Side-chain swaps in a nanobody against a Campylobacter nucleotide-binding protein

The binder, a 124-residue nanobody, covered a mostly helical surface of a Campylobacter CobQ/CobB/MinD/ParA nucleotide binding domain-containing protein.

Target sequence: MIITFSHPKGGVGKSLLAFNYSVYCEKRENPIIIDLDGQHSISNFNKLRVAKSSLKPLNIKTFSSIDELANFLNNVSENQKIIIDTGGFDSSFNRVALTFADKIITPVSDNPVELMRLYDFSQILKEISAAAGRELKALIVLNRIHVSLKNNIVKEQFANVDNFIFLKSIVRDRAKIKYSVTDGLSVFDEKKSLKDSKANSELKELFKEINKI

Starting binder: QVQLQESGGGLVQAGGSLRLSCTVSGRIRSPFSIGWFRQAAGKGREFVAAMRLSDGTIYHTDSVKGRFTISKDSAKNTMYLQMNSLKPEDTAVYYCAHFINWDGDLSDFVQLNWGQGTQVTVSS

Residues are numbered sequentially along each chain, not by an antibody scheme. Initially, the binder's CDR1 loop lay against target N74, T99 and F100, CDR2 met target A130, and CDR3 reached the helices bearing target I66 and R95. All structures and outcomes were computed, and none was measured in an assay. Each round modified the running best, and only improvements were carried forward.

Round 1. With R29->V, S30->A and V110->W, binding was expected to decrease sharply relative to the starting design. Binder R29 had touched target N74 and F100 and hydrogen-bonded to the V76 backbone, while binder V110 rested on target I66 and D67. The variant could not be placed reliably, so no single swap could be blamed.

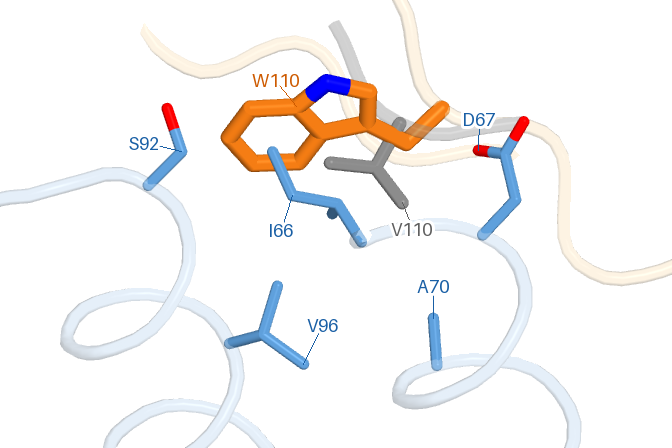
Binder V110->W near target I66, D67 and A70, with the old side chain gray, the new one orange and target residues blue. The close-ups each come from a single predicted structure, whose polar contacts are dashed; the text follows the consensus of the predictions, so the two can differ.

Round 2. The affinity of the S54->N, I100->V and L112->S variant was estimated to be far lower than that of the running best. Binder S54 had bonded to the target A130 backbone, and binder I100 and L112 had covered target F100 and A70. Reduced nonpolar contact may have mattered, but no dependable pose emerged.

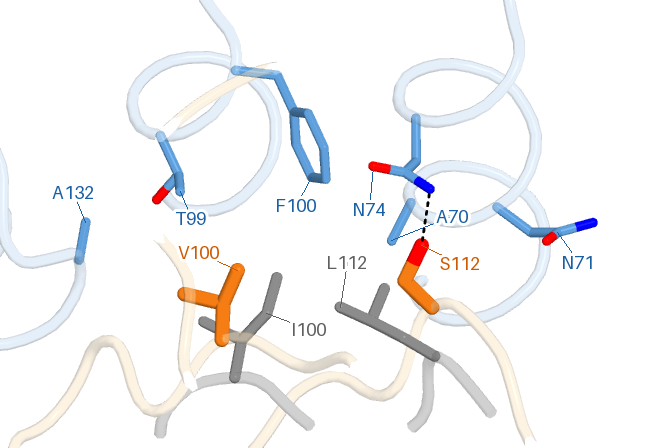
Binder L112->S and I100->V near target A70 and F100.

Round 3. Binding with S30->Y, D103->S and G104->L was predicted to improve, and these swaps were kept. Binder S30 had only grazed target N74, whereas tyrosine lay against N74 and F100. Binder R27 and R29 also gained salt bridges to target E78. Binder positions 103 and 104 made no steady contact, so the tyrosine was the likeliest contributor, although this round did not isolate it.

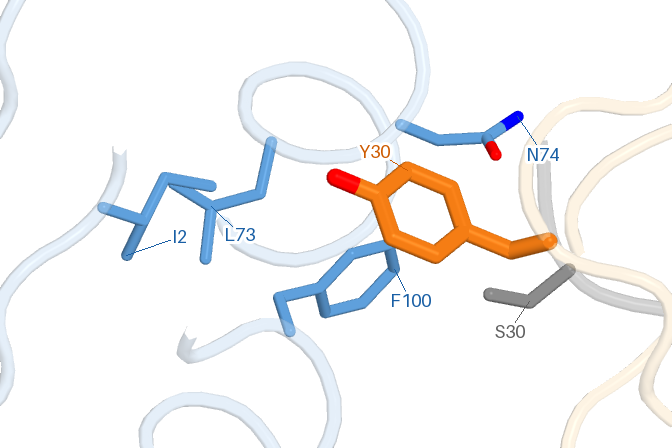
Binder S30->Y near target N74 and F100.

Round 4. Modelling Y30->G, F32->L, W102->L and L104->S suggested much poorer binding. The pose shifted: binder G30 lost steady contact, L32 only skimmed the surface, and L102 lacked the tryptophan's hydrogen bond to target T99. Removing these aromatic rings together probably cost more than new contacts, such as binder S104 on target A130, could repay.

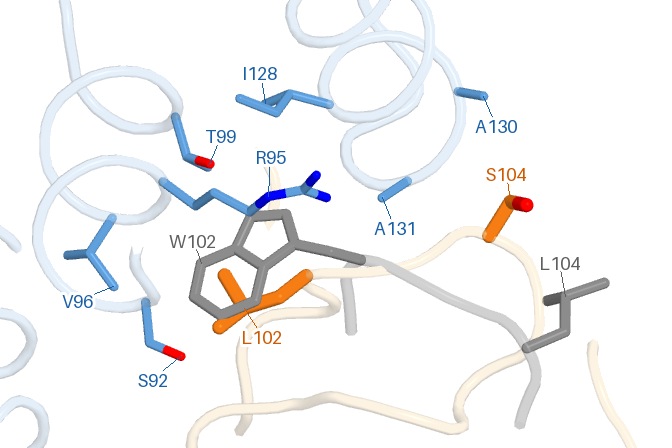
Binder W102->L and L104->S near target R95, T99 and A130.

Round 5. Bearing R52->Y, S54->R and H98->F, the binder was predicted to bind far less strongly. Binder R54 bonded to the target G133 backbone, but Y52 loosened the contact with target A130, and position 98 stayed marginal. Binder R29 also lost its salt bridge to target E78, suggesting effects beyond the swapped sites.

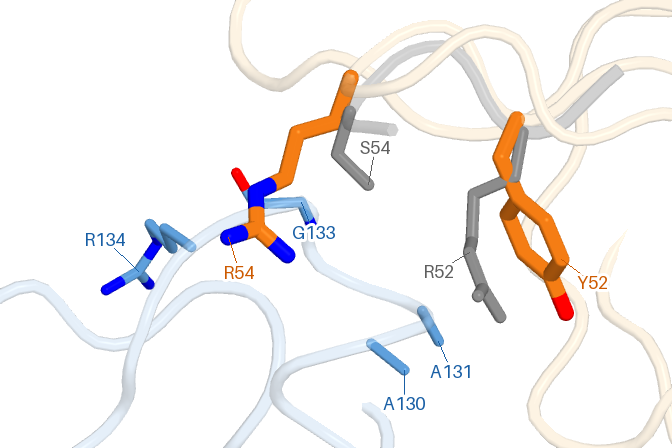
Binder S54->R and R52->Y near target A130, A131 and G133.

Round 6. With Y30->G, S103->Y and V110->I, binding was expected to fall steeply. No trustworthy pose was obtained. Glycine removed the ring that had covered target N74 and F100, a plausible cause that could not be separated from the other swaps.

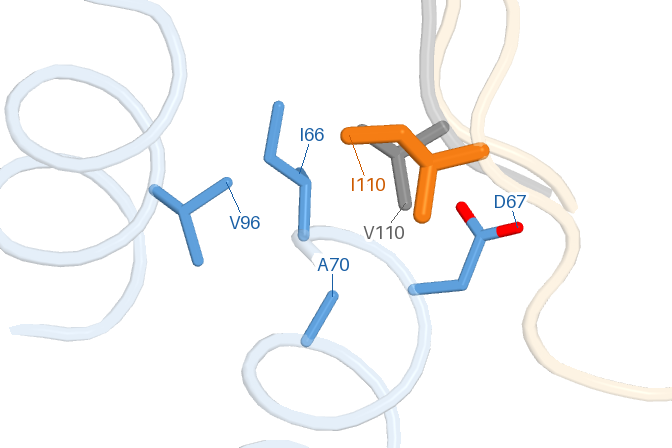
Binder V110->I near target I66, D67 and A70.

Round 7. The affinity of the R27->Y, R29->Y and Y30->N variant was estimated to be well below that of the running best. The arginines had paired with target E78, and neither neutral tyrosine held a steady contact. Binder N30 hydrogen-bonded to target N74 but left F100. Lost charge pairing and ring packing probably both contributed.

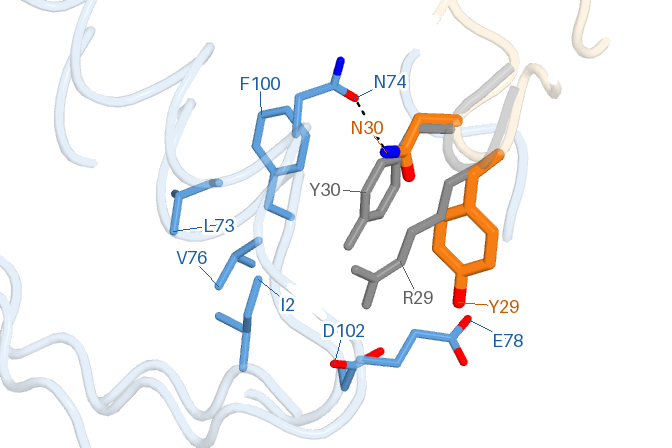
Binder Y30->N and R29->Y near target N74, E78 and F100.

Round 8. Binding with R29->S, F32->I, I100->L and L112->V was predicted to worsen. The short serine gave up the salt bridge to target E78 and the bond to the V76 backbone, while binder positions 32 and 100 lost target T99. New hydrogen bonds to target N71 and A131 apparently did not compensate.

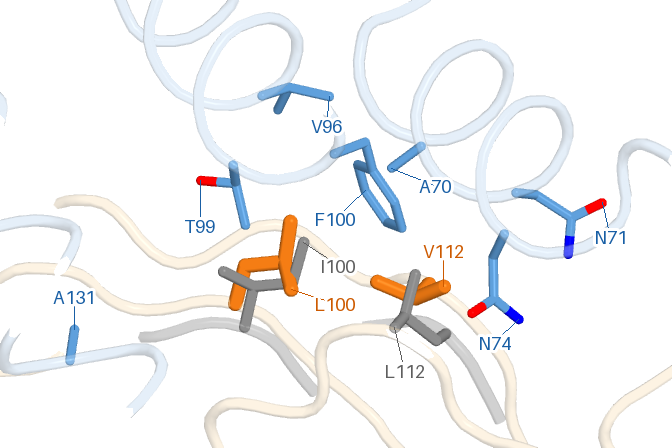
Binder L112->V and I100->L near target N71, T99 and F100.

Round 9. Modelling R52->Y, S54->Y and W102->G suggested much weaker binding. Binder Y52 bonded to the backbone of target A130 and A131, but Y54 scarcely reached target G133. Glycine surrendered the tryptophan's packing on target R95, V96 and I128 and its bond to T99, probably leaving that patch uncovered.

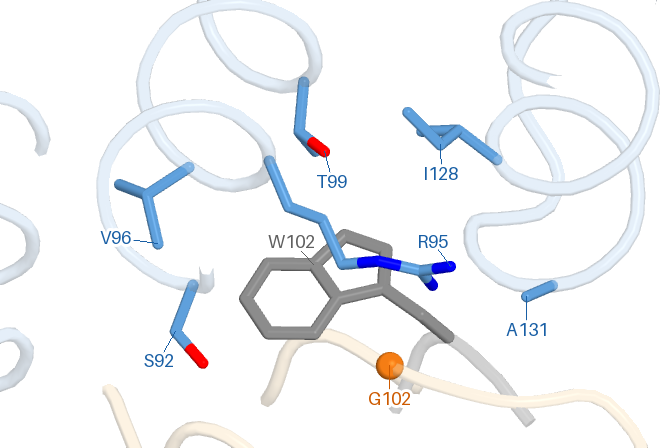
Binder W102->G near target R95, V96, T99 and I128.

Round 10. Bearing N101->A and Q111->I, the binder was predicted to bind more strongly, and it became the running best. Both positions touched the target only lightly before and after, so their own contacts did not explain the gain. Elsewhere, binder D108 formed a salt bridge with target R95.

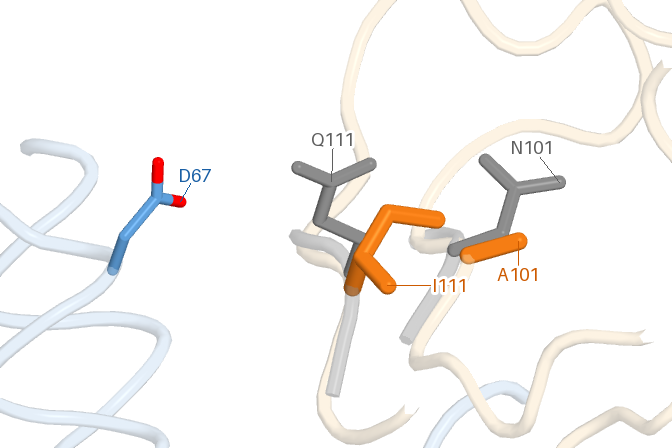
Binder Q111->I and N101->A, shown with target D67.

Round 11. With W102->L alone, binding was expected to stay about level, and the swap was not kept. Leucine still lay on target R95 and V96 and added S92. A hydrogen bond from its backbone to target R95 replaced the tryptophan's bond to T99. A smaller nonpolar side chain thus appeared sufficient.

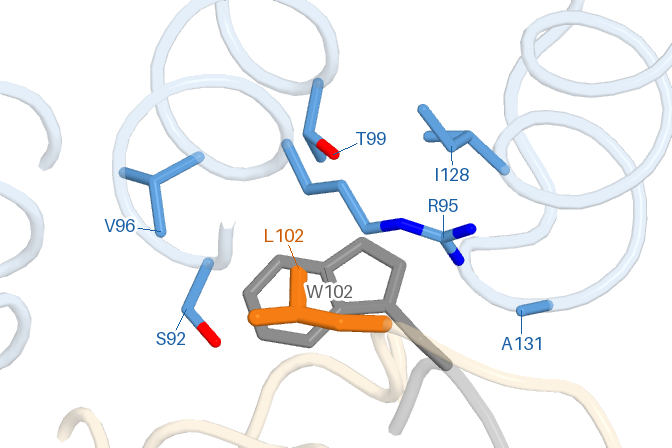
Binder W102->L near target S92, R95, V96 and T99.

Round 12. The affinity of the D108->L variant was estimated to be higher, and the swap was carried forward. Leucine traded the salt bridge with target R95 for packing against S92. Binder V110 gained contact with target D67, and the backbone of binder I111 bonded to target N71. Closer seating of CDR3 may have outweighed the charge pair.

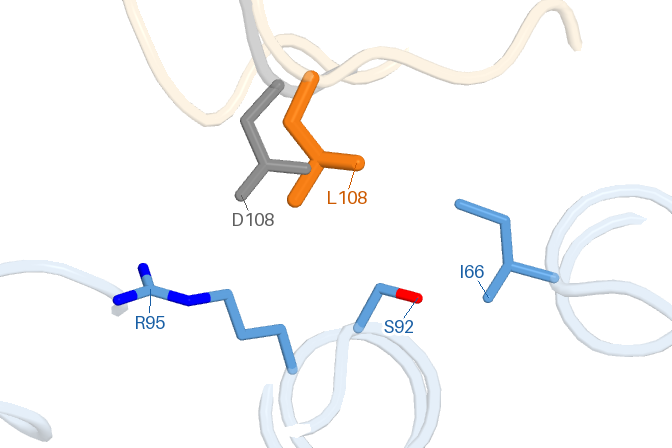
Binder D108->L near target I66, S92 and R95.

Round 13. Binding with L112->Y was predicted to worsen greatly. Leucine had rested on target A70 and N74; tyrosine kept A70 and bonded through its backbone to N71, but lost N74. Binder L108 and V110 came away from target S92 and D67, suggesting that the larger ring unseated the loop.

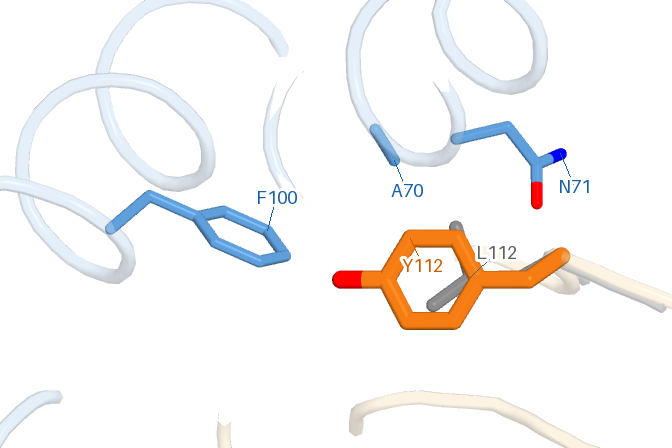
Binder L112->Y near target A70, N71 and F100, with the old binder overlaid on the new pose.

Round 14. Modelling F32->L suggested poorer binding. Phenylalanine had packed against target T99, F100 and A132, whereas leucine only brushed that area. The site appeared to favor a broad, flat ring over a branched side chain.

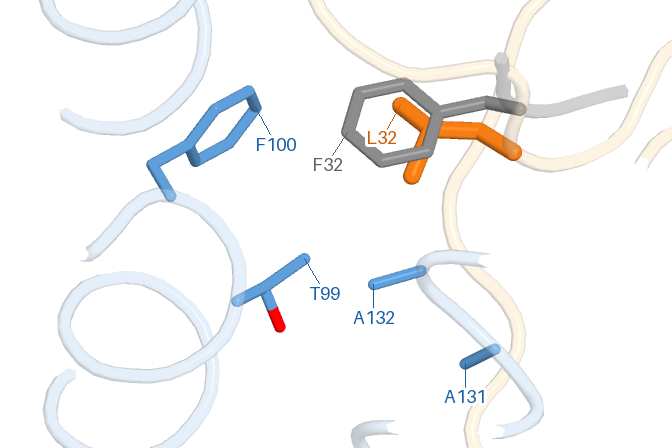
Binder F32->L near target T99, F100 and A132.

Round 15. Bearing R29->N, the binder was predicted to bind less strongly. Asparagine bonded to the target N74 backbone, but the salt bridges from binder R29 and R27 to target E78 disappeared. A short, neutral side chain seemed ill suited to this acidic edge.

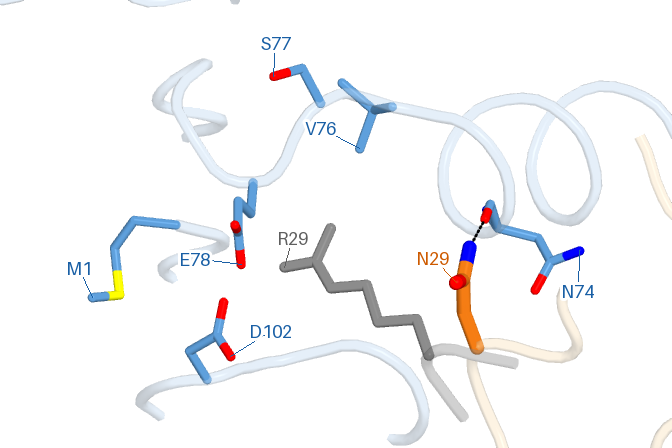
Binder R29->N near target N74, E78 and D102.

Round 16. With Y30->M, binding was expected to decrease. Methionine kept the tyrosine's contact with target F100 but not with N74, and binder I111 lost its backbone bond to target N71. Nonpolar character alone apparently could not replace the ring.

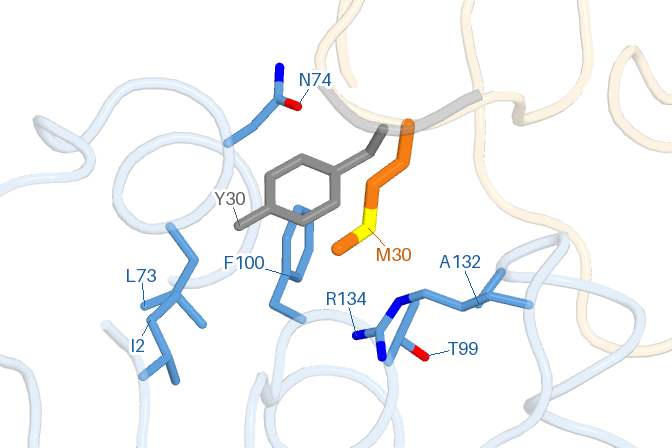
Binder Y30->M near target N74 and F100.

Round 17. The affinity of the I28->A, I100->A, W102->L and F109->Y variant was estimated to be higher, and these swaps were kept. Binder A100 withdrew from target F100, binder L102 lay on target R95, V96 and T99, and binder positions 28 and 109 still made no steady contact. Binder Y30 gained hydrogen bonds to target D102 and R134, while binder R29 left target E78 for I2 and D102. Since W102->L alone had been about neutral on an earlier design, the other swaps may have helped CDR1 resettle.

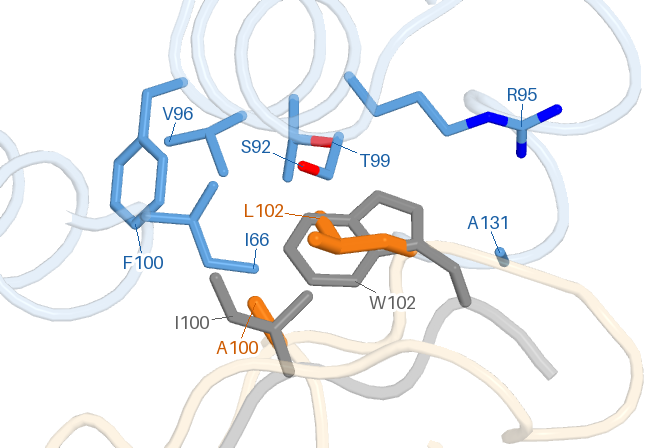
Binder W102->L and I100->A near target R95, V96, T99 and F100.

The round 17 design was the best overall, with a confidently modelled interface and predicted binding far better than at the start.

Final binder: QVQLQESGGGLVQAGGSLRLSCTVSGRARYPFSIGWFRQAAGKGREFVAAMRLSDGTIYHTDSVKGRFTISKDSAKNTMYLQMNSLKPEDTAVYYCAHFAALSLDLSLYVILNWGQGTQVTVSS

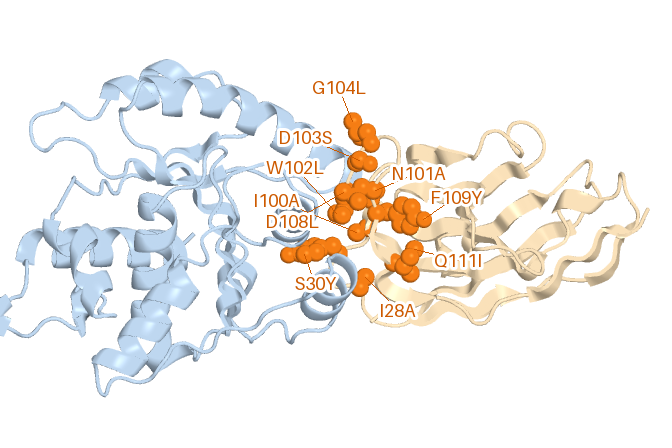
The final complex, with the target pale blue, the binder pale orange and side chains that differ from the start as orange spheres.

In CDR1, the predictions favored arginine at binder position 29, within reach of target E78 or D102, and aromatic rings around target F100: tyrosine at binder position 30 and phenylalanine at 32. CDR2 retained R52 and S54 against target A130 and G133, although neither was tested alone.

In CDR3, they favored medium-sized nonpolar side chains, with binder L108 on target S92, binder V110 on target I66 and A70, and binder L112 on target A70, N74 and F100. Either leucine or tryptophan at binder position 102 covered target R95 and V96. The predictions argued against removing the charge at binder position 29, replacing the rings at 30 or 32, or enlarging 112 to tyrosine. Glycine at 102 also looked unfavorable, though it appeared only alongside other swaps.